# Reading a minibinder's interface with an M48 peptidase

A histidine on one of the target's helices sits at the heart of this site, with a tyrosine, a phenylalanine and an isoleucine from the starting binder gathered around it. The target is a peptidase M48 domain-containing protein from Pseudomonadota, and its partner is a 73-residue minibinder. All structures and binding outcomes here are computed, not measured.

Target sequence: MKYLILIILLTLNLNAKAESVPEIADPKLNDVALAIYVEGEIVILYNPNFCNMLGPLVCKFFLAHEYGHINLGHVLTGTYSAQTDLEADCWAVKNAPLLHVQAAHQHFLKDGFMGNWPHGTGVKRAERMSYCSAF

Starting binder: MSKIDRAYAAFLAAYAEAERRNLSPDEAERLFKSTVDSLIAADPDADAEDRDLLEIIRPFMELTYVRRYRRRQ

Predicted starting complex, target first:
């Protein structure tokens, strides 16, 4: 019974944390990923070319960032700012698989050195990920 | 595989070891906090750049892994 309850709770927790929305490839998207509200539904657009350039692990972190916006209510309230981007990154750090989180952290460190991605300096983003542990 | 890649892999391995051994949160924290030190000791010929990069990732990786392990309880 203890293991069955734990397995059920872990499964329910994973499903709740992984509350997925449709993820739609848009090769013309001017971003890696973007959560939007369309016709009563939240969806995530992603650029498959940018995801291929980043690799699957880093791309999954960018998707987790958009799930951060969704779970924190930024999409429905339309609140987008440096602060809500930080909150979405921190949501991803706390909730995404560890393999994806560390791949993204490594990417931002490297990108900040030579970065030309549209989301600004990677080094500052990597540094701010360390502050997400405001416990 | 770069030095930094090995460090990222070492933290995943340490987490798997902590789970396999069913370490207490305090035991796991010591394991995670020793991971960078162990990598440095294993490669005494590492140059200053490699060491600086390891120190950059140390606080993020240690804190993230400690917190995730404690949450599994």
């Amino acid at each position: 019974m203890k293991y069955l309850i734990l397995i059920i709770l872990l499964t329910l927790n994973l499903n709740a944390k992984a509350e997925s929305v449709p993820e739609i490839a848009d090769p013309k998207l001017n971003d890696v990923a973007l959560a939007i509200y369309v016709e009563g539904e939240i969806v995530i657009l992603y650029n498959p070319n940018f995801c291929n350039m980043l690799g699957p692990l880093v791309c999954k972190f960018f998707l987790a960032h958009e799930y951060g916006h969704i779970n924190l209510g930024h999409v429905l309230t339309g609140t987008y700012s440096a602060q809500t981007d930080l909150e979405a990154d921190c949501w991803a750090v706390k909730n995404a698989p560890l393999l994806h989180v560390q791949a993204a952290h490594q990417h931002f460190l490297k990108d900040g050195f030579m970065g030309n991605w549209p989301h600004g300096t990677g080094v500052k983003r990597a540094e701010r990920m360390s502050y997400c542990s405001a416990f | 595989m770069s030095k930094i890649d090995r460090a990222y892999a070492a933290f995943l391995a340490a987490y798997a070891e902590a789970e396999r051994r069913n370490l207490s949160p305090d035991e796991a924290e010591r394991l995670f906090k020793s991971t960078v030190d162990s990598l440095i000791a294993a490669d005494p010929d590492a140059d200053a750049e490699d060491r600086d990069l390891l120190e950059i990732i140390r606080p993020f990786m240690e804190l993230t892994y400690v917190r995730r392990y404690r949450r599994r309880q």

That histidine is H105. From binder helix 1, Y8 hydrogen-bonds to it, D5 bonds to target Q106, and L12 rests against target Q102. From helix 3, F60 lies among target V101, H105, M129 and S130, while R68 and R71 reach the target backbone around K94.

Each round alters the parent, the best design so far, and its changes are kept only if it becomes the new parent. Changed residues always belong to the binder.

## The central aromatics and the arginine edge

Round 1 combines L12->N, F60->Y and Y65->F, and is predicted to bind worse. The variant has no reliable placement. Y65 loses the hydroxyl that bonds to target Q102, while two nonpolar contact residues gain polar groups; any of these could be responsible.

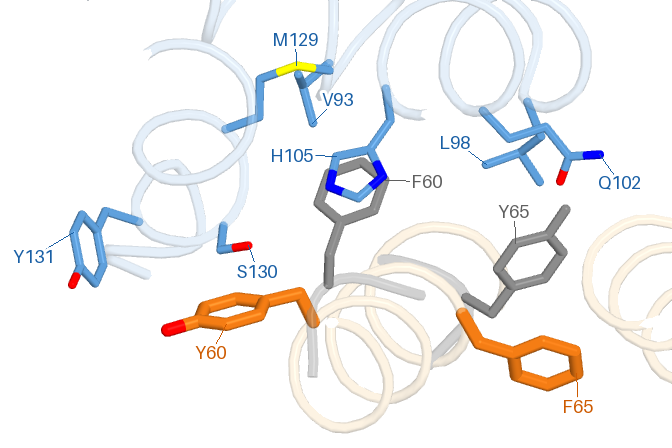
F60->Y and Y65->F overlaid on the parent's pose, with old side chains gray, new ones orange, and target residues including L98, Q102 and H105 blue. Each close-up shows one of several predicted models, with close polar atoms joined by dashes; the text follows the consensus of the predictions, so the two can differ.

With Y8->F, F60->M and L63->I in round 2, predicted affinity decreases. The pose is uncertain, but phenylalanine cannot keep Y8's side-chain hydrogen bond to target H105. The central ring at 60 also goes, and the side chain against target S133 changes shape.

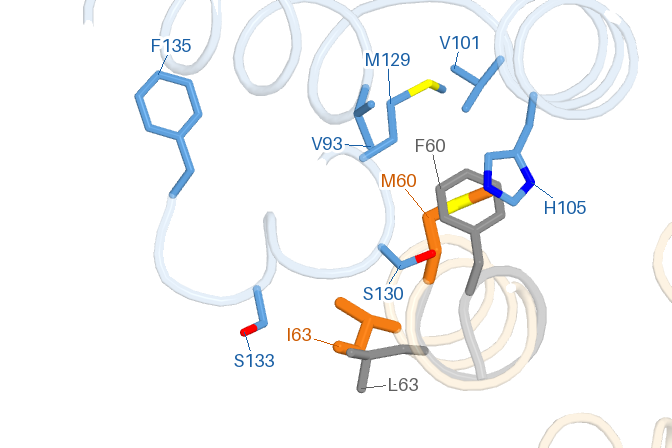
F60->M and L63->I near target H105, M129 and S133.

Round 3 tries R68->E, which is expected to hurt. The arginine hydrogen-bonds to the backbone of target V93, K94 and A96. Backbone carbonyls need donors, and glutamate offers a negative charge instead, which may explain why no convincing complex emerges.

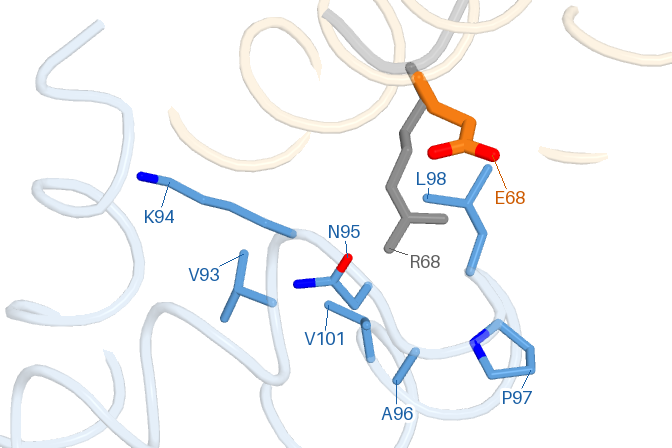
R68->E on the parent's pose, beside target V93, K94 and A96.

In round 4, D5->W, L63->Y and R68->L are predicted to diminish binding, and the placement is unresolved. Leucine cannot replace R68's hydrogen bonds either, though the bulky rings introduced near target Q106 and S133 could also contribute.

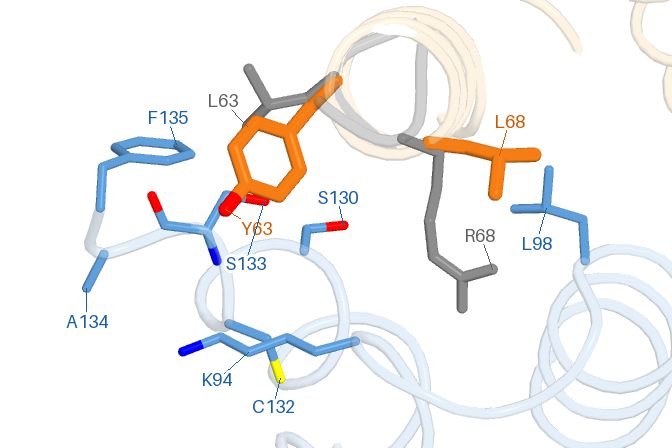
R68->L and L63->Y on the parent's pose, near target K94, L98 and S133.

## In and around the contact face

Round 5 makes F11->M and is predicted to bind better, becoming the parent. Neither side chain touches the target consistently, so direct contacts do not explain the gain. Helix 3 may settle differently: binder P59 now meets target Y131, and F60 gains Q102 and a backbone hydrogen bond with S130 while losing M129. Binder M61 and L63 also shed contacts.

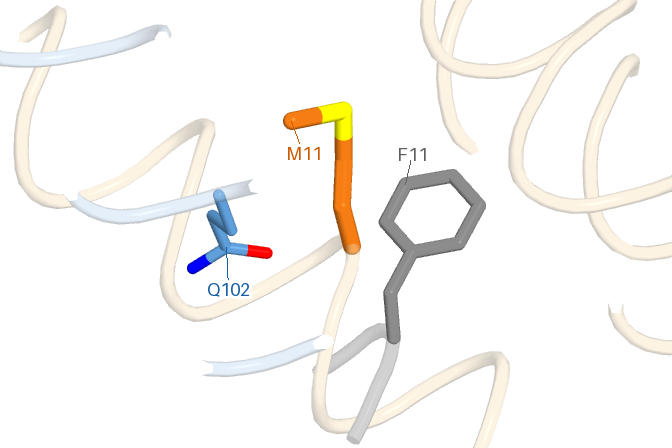
F11->M with target Q102.

Predicted affinity falls sharply in round 6 with D5->L, F60->S and R71->D. No dependable pose remains. The changes remove D5's salt bridge to target K110, the ring against target H105, and the donor to target K94's backbone, so the cost cannot be assigned to just one.

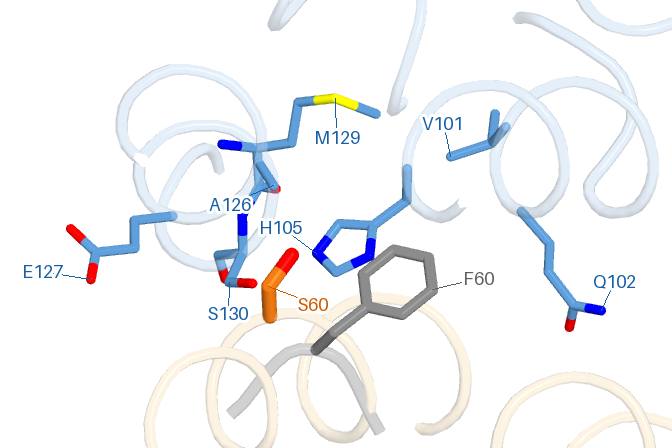
F60->S on the parent's pose, among target V101, H105 and S130.

Round 7 brings Y8->F, L12->F and R68->Q, and is predicted to bind far worse, with no settled geometry. Plausible causes include the lost hydroxyl at target H105, extra bulk at Q102, and a shorter, neutral donor facing the V93 and A96 backbone.

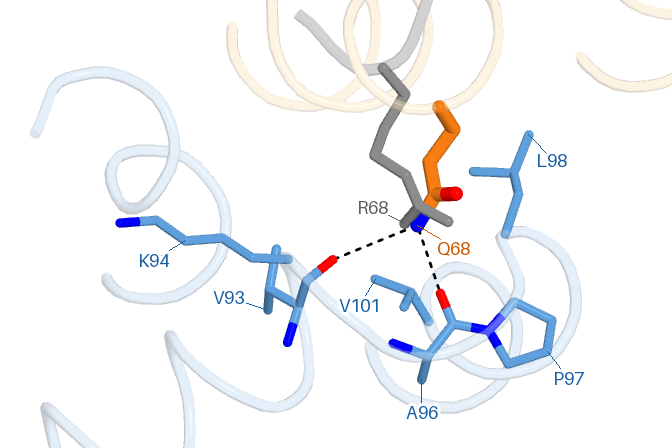
R68->Q beside target V93, A96 and L98.

T64->L, in round 8, is predicted to be harmful. Threonine only grazes the target, whereas leucine presses against its L98 and V101. Meanwhile, binder F60 trades target Q102 for M129, and L63 loses target Y131. A new hydrophobic contact may come at its neighbours' expense.

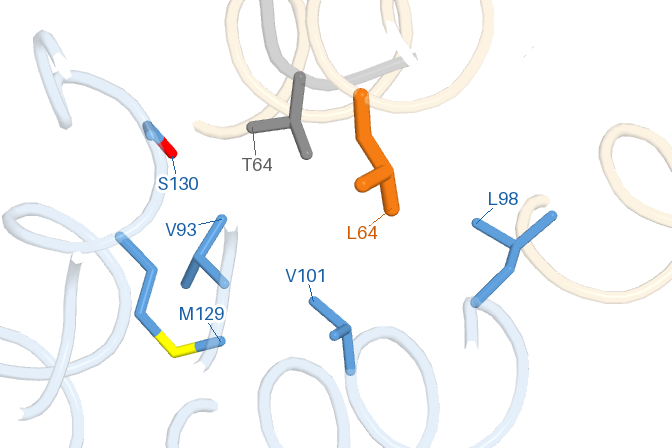
T64->L near target L98, V101 and M129.

Round 9 joins Y15->F, L53->A and R71->E, which together are predicted to boost binding and are all carried forward. Positions 15 and 53 keep their respective contacts with target L98 and L109, both suited to nonpolar partners, while E71 gives up the bond to target K94. Binder I56 gains target A126 and a backbone hydrogen bond with S130 as F60 loses its own. The gain comes despite binder R67 approaching the like-charged K94, and no single change can claim it.

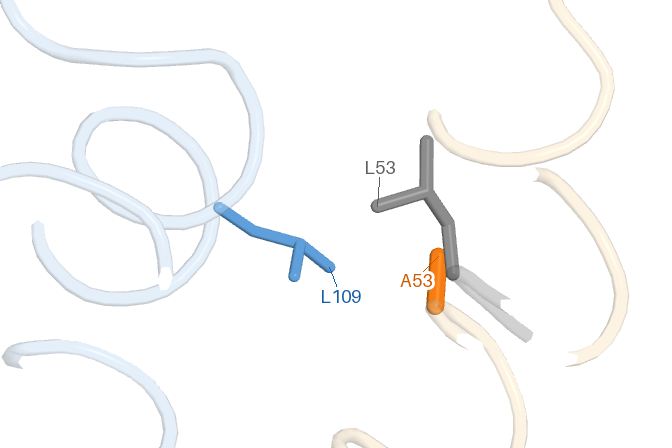
L53->A beside target L109.

## Leucines on either side of the centre

In round 10, S2->L, L12->F and F60->G are expected to hurt badly, and the binder cannot be placed reliably. S2, in a loop, only brushes target K110. Likelier causes are crowding beside target L99 and Q102, or the space glycine leaves at H105; glycine also tends to destabilize helices.

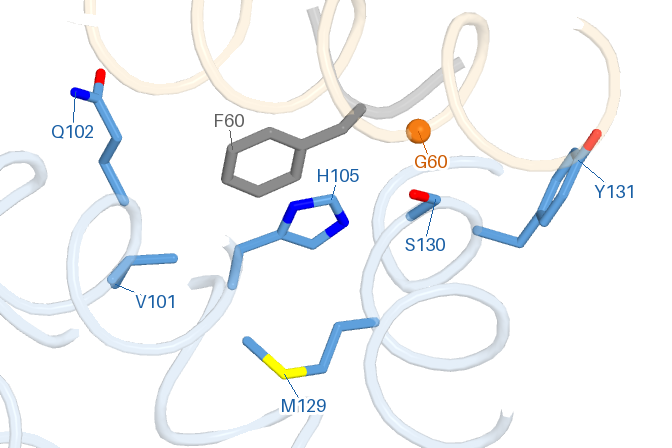
F60->G on the parent's pose, among target V101, Q102 and H105.

Round 11 tests L12->N alone, and predicted affinity decreases steeply. Leucine lies against target L99 and Q102, while the asparagine variant finds no clear pose. This spot on helix 1 seems to need nonpolar surface, even beside a glutamine.

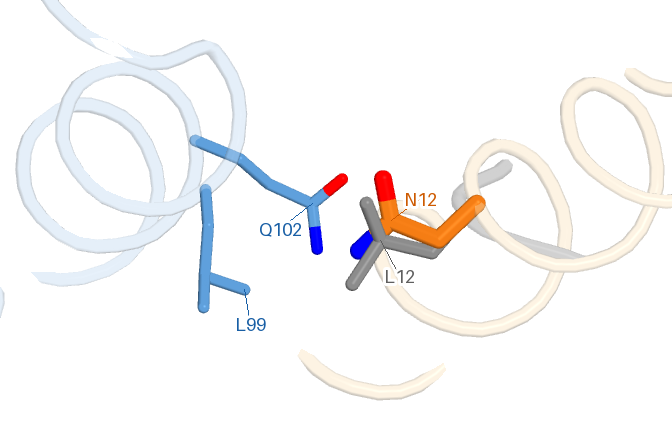
L12->N on the parent's pose, with target L99 and Q102.

Round 12's L63->H is predicted to bind much worse. Leucine nestles against target Y131, S133 and A134, but histidine merely skims S130 and S133. Binder R67 also loses its hold on target S133 and F135. The flatter, more polar side chain probably fits this end of the site poorly.

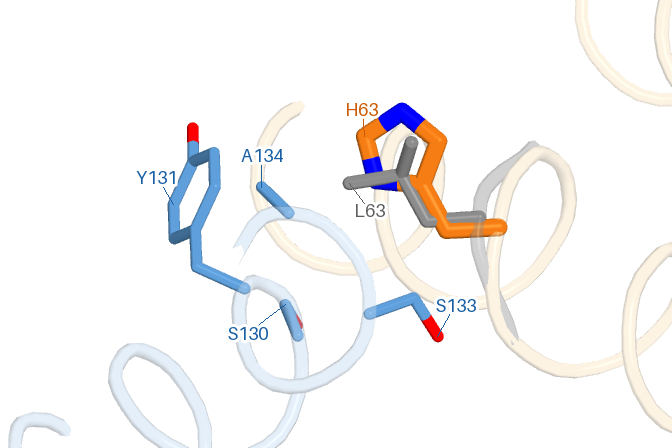
L63->H near target Y131, S133 and A134.

For round 13, L12->I, A53->S and F60->W are predicted to be very harmful. No trustworthy pose results. Isoleucine and tryptophan remain hydrophobic, so shape may matter around target Q102 and H105, but the new hydroxyl beside target L109 confounds that reading.

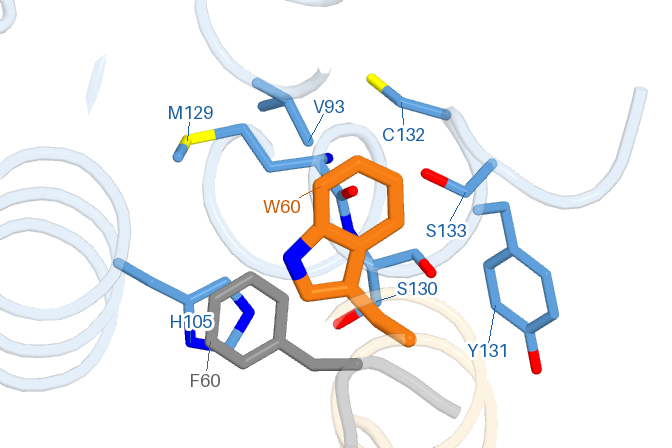
F60->W on the parent's pose, near target H105, M129 and S130.

## Helix 3 between target L109 and Y131

Round 14 introduces I56->T, which is predicted to diminish binding. Isoleucine spans target L109, A126 and E127 and makes a backbone hydrogen bond with S130. Threonine scarcely reaches L109, and binder D5 loses its salt bridge to target K110. A smaller, more polar residue apparently cannot bridge these target helices.

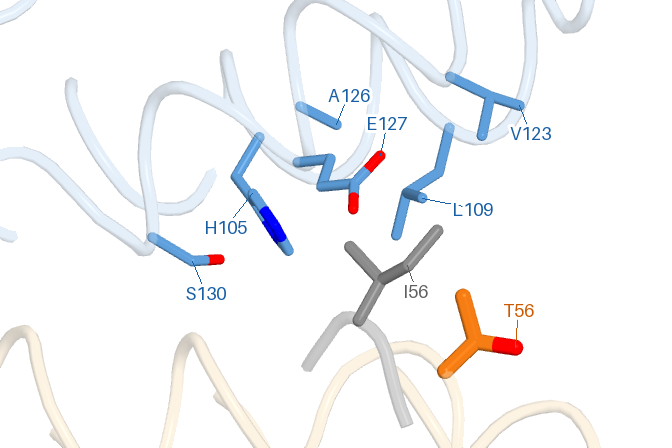
I56->T among target L109, A126, E127 and S130.

I4->V, I56->L and L63->I make up round 15, which is predicted to bind far worse. Position 4 stays marginal, L56 retains only target L109, and I63 only target Y131. Swaps that look conservative can thin an interface, although their separate costs are unknown here.

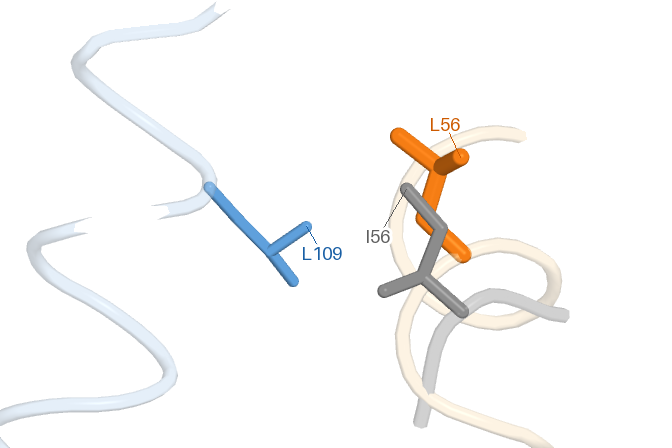
I56->L beside target L109, with the parent laid onto the new pose.

In round 16, I57->N is expected to hurt greatly. Isoleucine leans on target L109, and with asparagine the binder has no well-defined position. An amide is presumably a poor partner for a leucine side chain, which offers no hydrogen bonds.

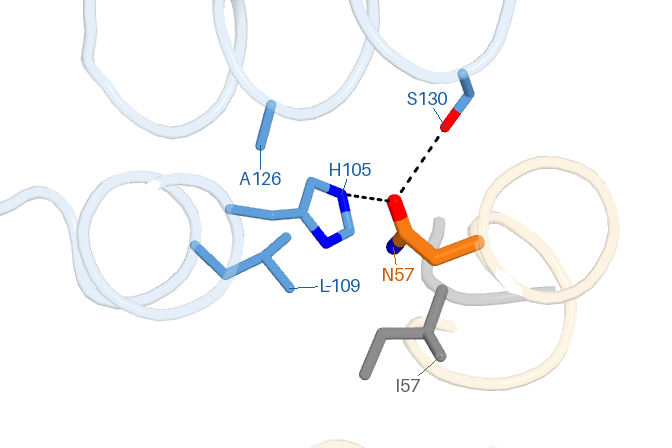
I57->N near target H105 and L109.

Round 17 makes P59->K, and predicted affinity increases greatly, so the change is kept. Proline touches target S130 and Y131 and lysine only Y131, so local contacts do not explain the gain. Removing a proline may relax helix 3 and reseat the binder. On helix 1, I4 gains target L109 and K110 and D5 settles against K110, while Y8 lets go of target Q102 and F15 of target L98.

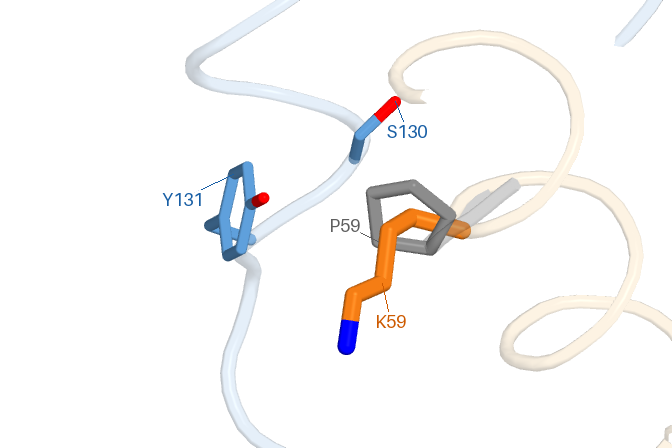
P59->K beside target S130 and Y131.

## The interface as a whole

The best design comes from round 17 and carries F11->M, Y15->F, L53->A, P59->K and R71->E. It is predicted to bind far better than the start, with a confidently modelled interface.

Final binder: MSKIDRAYAAMLAAFAEAERRNLSPDEAERLFKSTVDSLIAADPDADAEDRDALEIIRKFMELTYVRRYRERQ

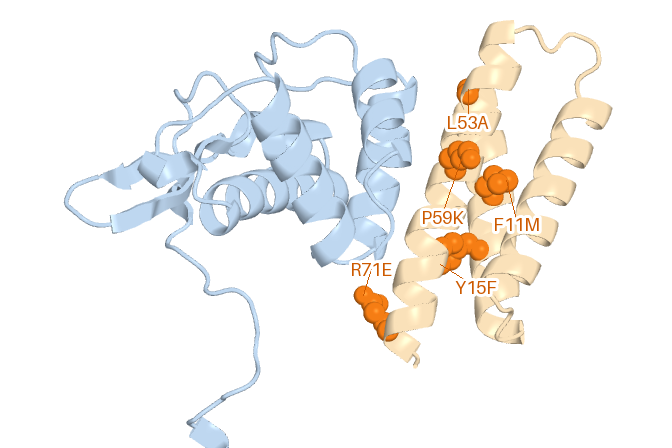
The final complex, with the target pale blue, the binder pale orange, and side chains that differ from the start as orange spheres.

The predictions favor a closely fitted nonpolar core. Binder F60 lies between target H105 and M129, I56 and I57 cover target L109, L12 meets target Q102, and L63 sits by target F135. Single changes support keeping positions 12, 56, 57 and 63 hydrophobic. The case for F60, and for Y8 bonding to target H105, rests on contacts and combined changes.

At the edges, the predictions favor an acid such as D5 facing target K110, and an arginine donating hydrogen bonds to the backbone of target V93, K94 and A96. Binder R68 fills that role initially; in the final model R67 does, with R68 against target L98 and R70 bonding to the backbone of target F135. Threonine, which ends up bonded to target Q102, is preferred to leucine at 64, and lysine to proline at 59.

The models argue against making the core polar, putting an acid at 68, or assuming that a larger or similar-looking hydrophobic side chain will fit equally well.